# Side-chain changes in a minibinder against an AbiEii/AbiGii family toxin

A tryptophan projecting from a helix was the landmark of the binding site on the target, a nucleotidyl transferase of the bacterial AbiEii/AbiGii toxin family. The site also took in strands bearing hydrophobic side chains and loops rich in aspartate.

Target sequence: MDEQLEFVKLIASRLDSAGILYMMTGSMAMAIYSIPRMTRDIDLVVEVTPADVDKIVGLFSEDCYIDHDSVRQAVHAHGMFNIIHNDWVIKADFIIRKNDAYRREEFARRQKIDIENVTISVVAAEDLILSKLVWGKRSRSELQLRDVRQMISTVSELDWKYMQKWATILGIDDLLRKAKGKNE

Starting binder, 72 residues: MKIYKPTLKLNGKTFNFILIADDNGGVIAKVDYSEDELTMDEYREVLKFALKKPKELGYKPKQIFSFDREIY

The two are predicted to dock like this:
């Protein structure tokens, strides 16, 4: 049994049942668009308010480690919190969606996919590319650029005008140009 | 605020933790690991250590961060 996939489906189903909007991102989302890298963590962006804190904690407290104060603090500060499934011992990172124009646009563009009869909301390929380049600039990690090049080589219908617009605003024009010029 | 730097050794690998204890008795754990070479068993042991070590020091674990997980 693929416990990571089961945890993704469990999270998605519970968030959907509670009316909490979310978007899978990170290495799990990259596996949808490209050749998978080994990953252990699950990463998602959620759109929530302080009124949702008790509901979120209640969705996971029976079978996951979840810290109420950490959830409340993350929601208030637009930060992040994690949960860890008690039996599978797999971590999911919940990132509170930021309210700036790009992060709102990214979230609005999330795509729905079906995995084993569960519908999962996932970041669009263009936005995953942009997010990895933003992170790659900050961390100076060649891994992020390599991931982006792989996505560019495998995703057939990227909206380059959209990506270029946001690359300019986000200050990653050079990185996007560098990623387009080489394949790995 | 107190900071602890315990280590966990597994299969010839060393995992360096930073535990940041707040004044309310909670701990945020930071650990530097790469998923590329981690077996699932090693991954689980890292997470278990991050949950258990704060309790051994008299704190409540709150959050666990990886330094090389940057998605936002």
């Amino acid at each position: 049994m693929d416990e990571q996939l089961e945890f993704v489906k469990l999270i998605a189903s519970r968030l959907d049942s509670a009316g909490i909007l979310y978007m899978m991102t990170g290495s799990m989302a990259m596996a949808i668009y490209s050749i998978p890298r080994m990953t252990r963590d699950i990463d998602l962006v959620v759109e929530v308010t302080p009124a949702d804190v008790d509901k979120i904690v209640g969705l996971f407290s029976e079978d996951c480690y979840i810290d109420h104060d950490s959830v409340r603090q993350a929601v208030h500060a637009h930060g992040m919190f994690n949960i860890i499934h008690n039996d599978w011992v797999i971590k999911a990172d919940f990132i509170i969606r930021k309210n700036d124009a790009y992060r709102r646009e990214e979230f609005a563009r999330r795509q729905k996919i079906d995995i084993e009869n569960v519908t999962i909301s996932v970041v669009a390929a263009e936005d995953l590319i942009l997010s990895k380049l933003v992170w790659g600039k900050r961390s100076r990690s060649e891994l992020q650029l390599r991931d982006v090049r792989q996505m560019i080589s495998t995703v057939s219908e990227l909206d380059w005008k959209y990506m270029q617009k946001w690359a300019t605003i986000l200050g990653i024009d050079d990185l996007l140009r560098k990623a387009k010029g080489k394949n790995e | 605020m107190k900071i602890y730097k315990p280590t966990l050794k597994l299969n010839g690998k060393t995992f360096n933790f930073i535990l940041i204890a707040d004044d309310n008795g909670g701990v945020i754990a930071k650990v530097d690991y790469s998923e590329d070479e981690l077996t699932m068993d090693e991954y689980r042991e890292v997470l278990k250590f991050a949950l258990k070590k704060p309790k051994e020091l008299g704190y409540k674990p709150k959050q666990i961060f990886s330094f090389d997980r940057e998605i936002y």

All structures and binding effects described here came from computation, not from measurement. Each variant was made from the current lead, the best design up to that point, beginning with the starting binder.

## 1. E70P

The binder with E70P was predicted to match the starting design, which remained the lead. Binder loop residue E70 had rested against target W135 and formed a backbone hydrogen bond to it. Proline kept the packing without the bond, suggesting that this bond contributed little.

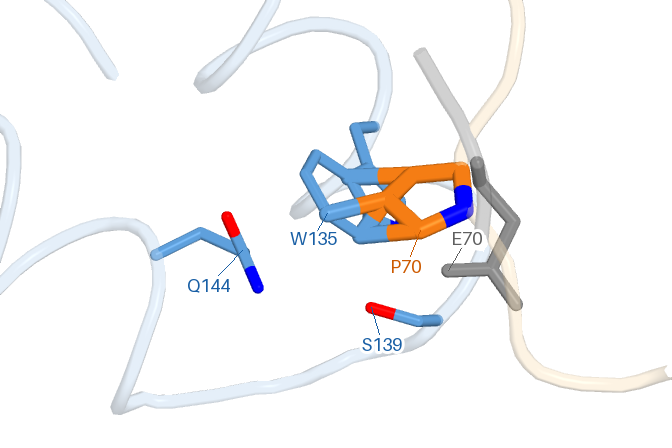
E70P near target W135, S139 and Q144, with the old side chain gray, the new one orange and target residues blue. Each close-up shows one of several predicted models, with close polar atoms joined by dashes; some don't hold up in repeat predictions, and the text doesn't count them.

## 2. K48R

K48R left the stability of the modelled complex essentially unchanged and was not kept. From the binder's first helix, lysine and arginine both lay against target V89. Each has a hydrocarbon stem beneath its charge, and either stem apparently served to cover the valine.

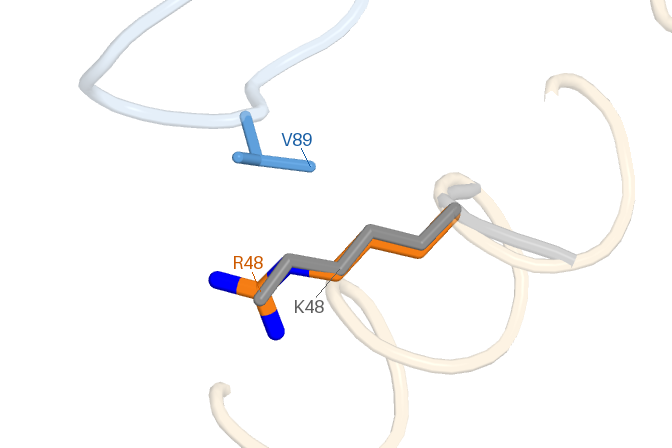
K48R beside target V89.

## 3. R69H

With R69H, predicted binding held steady, and the lead stayed the same. The binder's loop arginine had formed salt bridges with target D41 and D43, whereas the shorter histidine only grazed the target. Binder E35 gained contacts with target D41, which may have offset the loss.

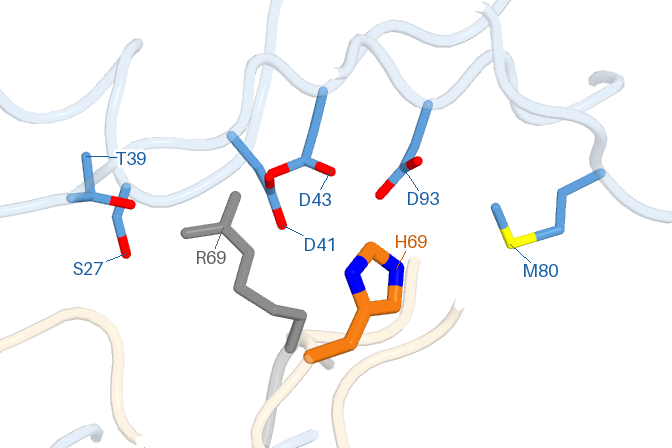
R69H among target D41, D43, M80 and D93.

## 4. K62L

The binder with K62L was predicted to outbind the starting design and became the current lead. In this binder loop, lysine had leaned on target D67, while leucine instead made a backbone hydrogen bond to target S70. Nearby, binder K60 gained packing against target D67 and a salt bridge with target D69. Since leucine's own bond used the main chain, the benefit probably came from how the loop settled.

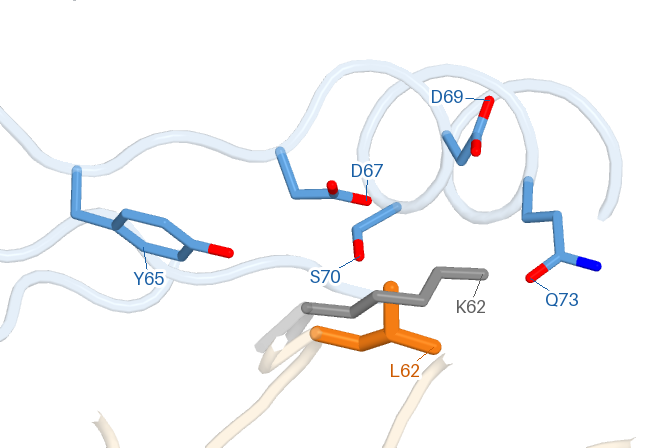
K62L near target D67, D69 and S70.

## 5. R44I

R44I destabilized the modelled complex and was discarded. Arginine, on the binder's first helix, had formed a salt bridge with target E3, donated a hydrogen bond to the backbone of target W88 and covered target V89. Isoleucine preserved only the V89 contact, and binder L38 and M40 also lost contacts. Hydrophobic packing alone seemed insufficient here.

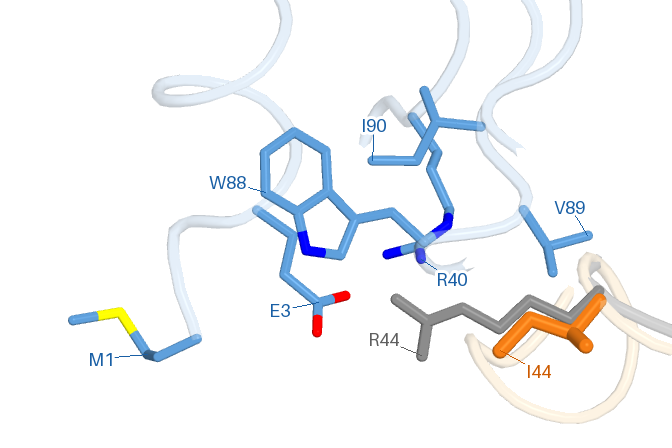
R44I with target E3, W88 and V89.

## 6. R44K

Predicted binding stayed level with R44K, so the current lead retained arginine. Lysine reproduced the salt bridge to target E3, the bond to the W88 backbone and the packing on V89. Set beside the isoleucine result, this suggested that the position needed a long side chain ending in a positively charged hydrogen-bond donor.

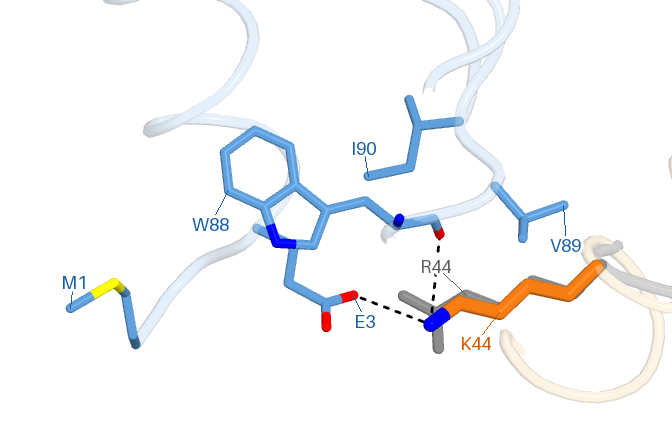
R44K with target E3, W88 and V89.

## 7. R44Y and E70L

The binder with R44Y and E70L was predicted to fall far short of the current lead and was dropped. Tyrosine still touched target V89 but lost the polar links to E3 and W88. Leucine stayed against target W135 but could not make the hydrogen bond that E70 formed with target Q144 in the current lead. The losses at binder position 44 echoed R44I, although the two changes' shares could not be separated.

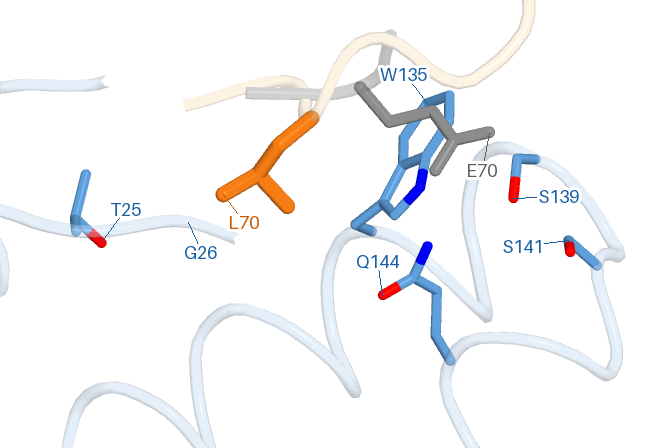
E70L near target W135 and Q144.

## 8. K60S

K60S made the computed complex less stable and was rejected. The binder's loop lysine had paired with both D67 and D69 of the target. Serine, short and neutral, found no lasting contact, so the loss of charge pairing with this acidic patch was the likely cause.

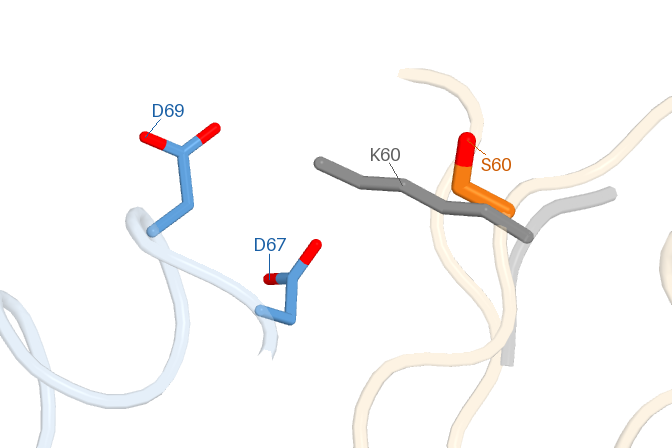
K60S opposite target D67 and D69.

## 9. R44F and L47E

With R44F and L47E, predicted binding deteriorated sharply, and neither change was kept. The variant could not be placed reliably on the target, leaving its contacts unknown. In the current lead, L47 on the binder's first helix nestled against target V89, I90 and K91. Glutamate would plausibly pay to bury its charge on that largely nonpolar surface, while phenylalanine could not replace the salt bridge of binder R44. Either or both could have been responsible.

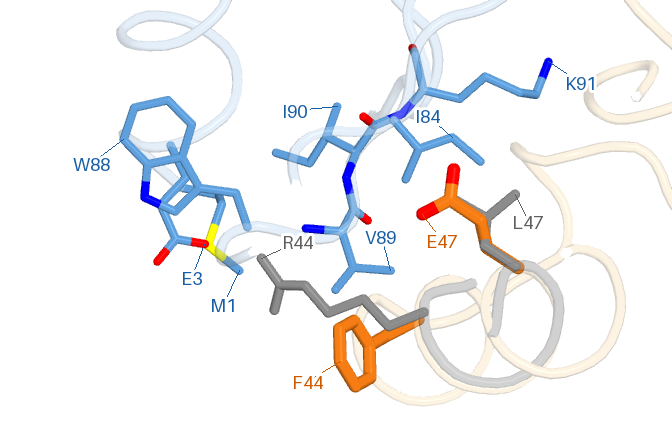
L47E and R44F, laid onto the earlier design's pose, near target E3, W88, V89, I90 and K91.

## 10. K60M

The binder with K60M was predicted to underperform the current lead and was set aside. Methionine gave up the salt bridges to target D67 and D69 and merely brushed Y65. Because it approaches lysine in length and flexibility, this result and K60S together pointed to charge as the missing property.

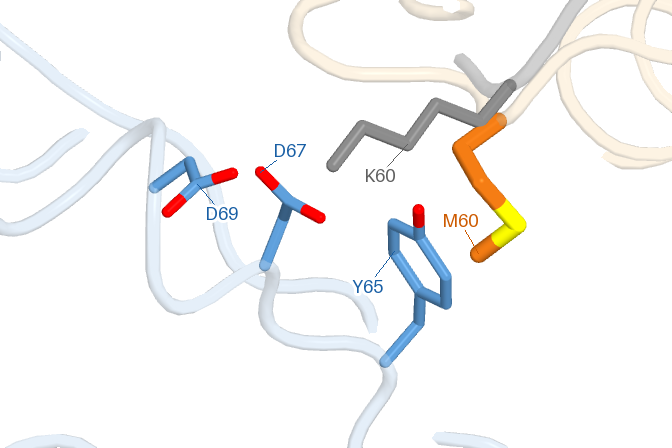
K60M near target Y65, D67 and D69.

## 11. Q63M and R69K

Together, Q63M and R69K stabilized the modelled complex, and both were carried forward. On the binder's fifth strand, glutamine had scarcely met the target, whereas methionine settled against target M80 and F81, suitable nonpolar partners. In the binder's terminal loop, lysine kept the salt bridges that arginine had been making in the lead, to target D43 and D93, and added one to D41, despite lying near the positive target K91. Neither change was tested alone, so neither could claim the credit.

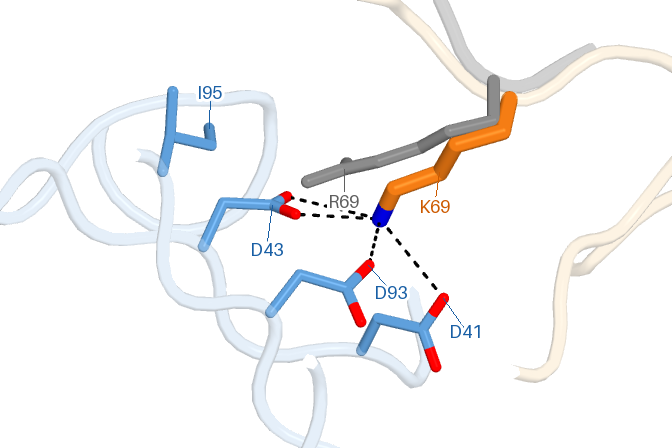
R69K among target D41, D43 and D93.

## 12. T39I

With T39I, computed binding held steady, and the change was not adopted. Sitting just before the binder's first helix, threonine and isoleucine alike only skimmed target R40. The added hydrophobic surface apparently had little to pack against.

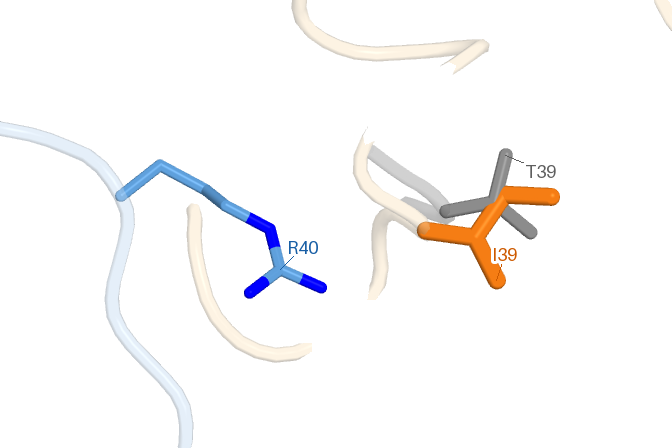
T39I beside target R40.

## 13. M63S and Y72E

The binder with M63S and Y72E was predicted to equal the current lead, which was retained. Serine exchanged packing on target M80 and F81 for a hydrogen bond to S70. At the binder's C terminus, tyrosine had contacted target V45, I95, K98, R103 and E106, while glutamate formed a salt bridge and a backbone hydrogen bond with R103. New polar contacts may have compensated for the lost packing.

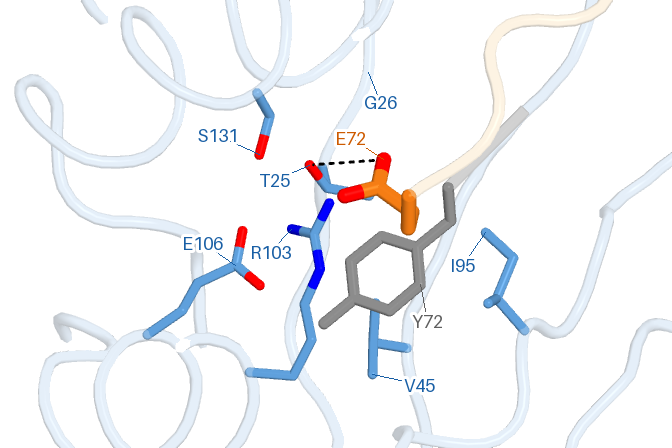
Y72E near target V45, I95, R103 and E106.

## 14. M63Y and Y72W

M63Y and Y72W left the modelled complex about as stable as before and were not kept. The new tyrosine covered target M80, F81 and N82. The tryptophan retained target I95 and reached W135, but gave up the other partners of binder Y72. Larger rings seemed to redistribute contacts without a net benefit.

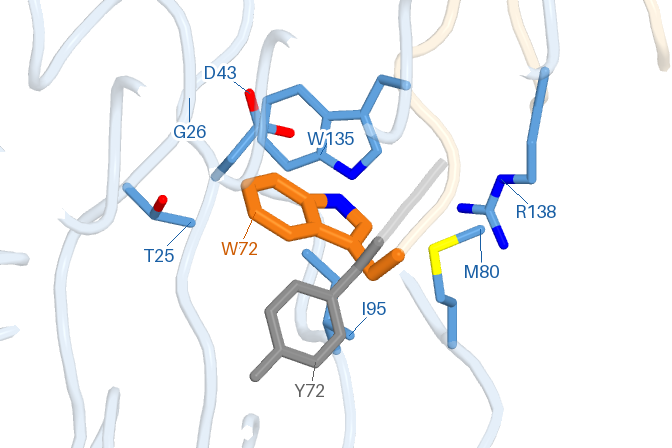
Y72W near target I95, W135 and R138.

## 15. L62K and E70D

Predicted binding deteriorated with L62K and E70D, and the pair was rejected. Lysine kept the backbone bond to target S70 and added one to Y65, but binder K60 lost its packing on target D67. In the current lead, binder E70 formed salt bridges with target R37 and K132 and a hydrogen bond with Q144; the shorter aspartate kept only the packing on W135. Undoing the favorable K62L and shortening the acid could each have contributed.

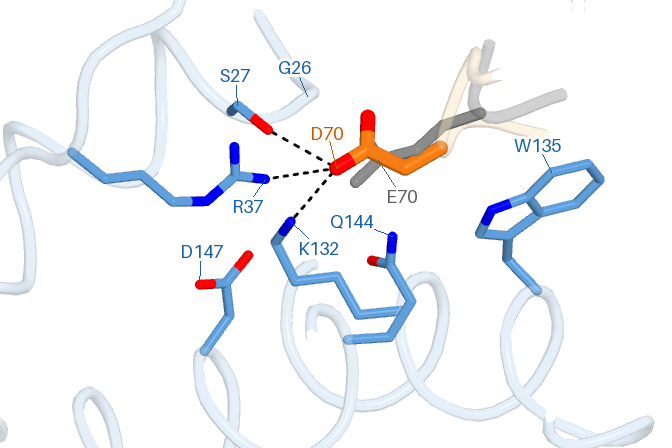
E70D among target R37, K132, W135 and Q144.

## 16. D36M

The binder with D36M was expected to bind about as well as the current lead and did not replace it. This binder loop aspartate had only marginal contact with target M38, and methionine found no steady partner. Neighboring contacts shifted, but the position itself appeared peripheral.

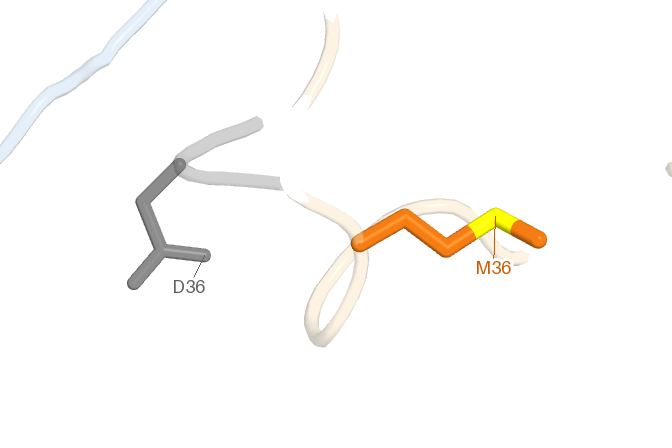
D36M, with the old binder laid onto the new pose and no target residue close enough to draw.

## 17. K69Q

K69Q had little effect on the computed stability of the complex, and lysine stayed. Glutamine traded salt bridges with target D41, D43 and D93 for hydrogen bonds to K91 and D93. It also removed a positive charge from beside target K91, perhaps balancing the loss. As with R69H, charge at this binder position seemed dispensable.

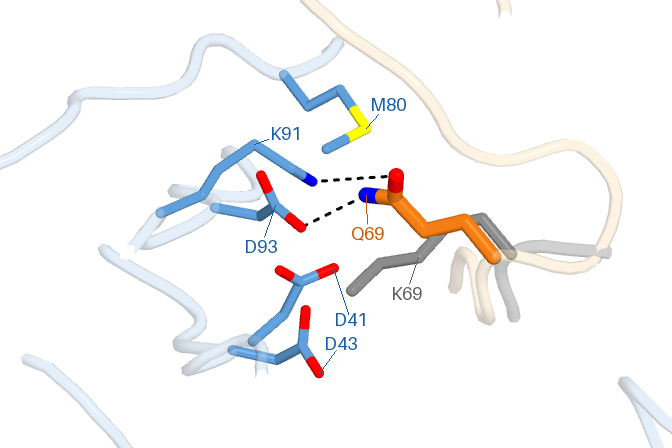
K69Q among target D41, D43, K91 and D93.

## 18. P61L

With P61L, predicted binding improved, and the variant became the current lead. Like proline, leucine in this binder loop lay against target Y65 and made a backbone hydrogen bond to it. Binder L62 gained packing on target S70, while binder M63 and I64 lost contacts with target F81 and K91, respectively. The contacts did not clearly explain the gain, though removing proline's ring may have let the loop fit better.

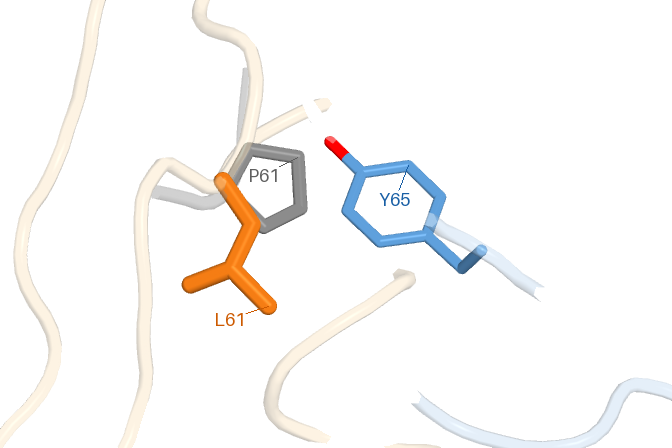
P61L beside target Y65.

## The final design and the target's preferences

The best design carried P61L, K62L, Q63M and R69K. Its interface was modelled with confidence, and its predicted binding was far better than that of the starting binder.

Final sequence: MKIYKPTLKLNGKTFNFILIADDNGGVIAKVDYSEDELTMDEYREVLKFALKKPKELGYKLLMIFSFDKEIY

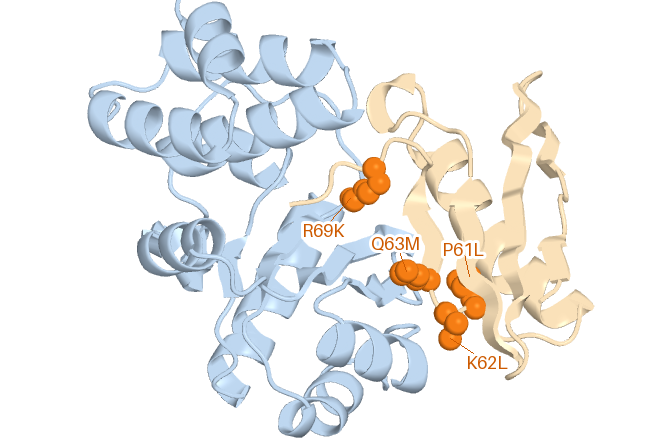
The final complex, with the target pale blue, the binder pale orange and side chains that differ from the start as orange spheres.

The predictions favored long, positive side chains at two binder positions: arginine or lysine at 44, facing target E3 and the W88 backbone, and lysine at 60, facing target D67 and D69. Binder M40, Y43, L47 and L51 covered the largely nonpolar surface around target I84, V89 and I90. Leucine was preferred at binder positions 61 and 62, whose backbone bonded to target Y65 and S70.

Binder M63 and K69 were favored as a pair, although positions 63, 69 and 72 accepted quite different side chains. Glutamate at binder position 70 reached target K132, W135 and Q144, but its necessity was not established. Above all, the predictions argued against neutral replacements at binder positions 44 and 60 and, less certainly, against a charge at 47.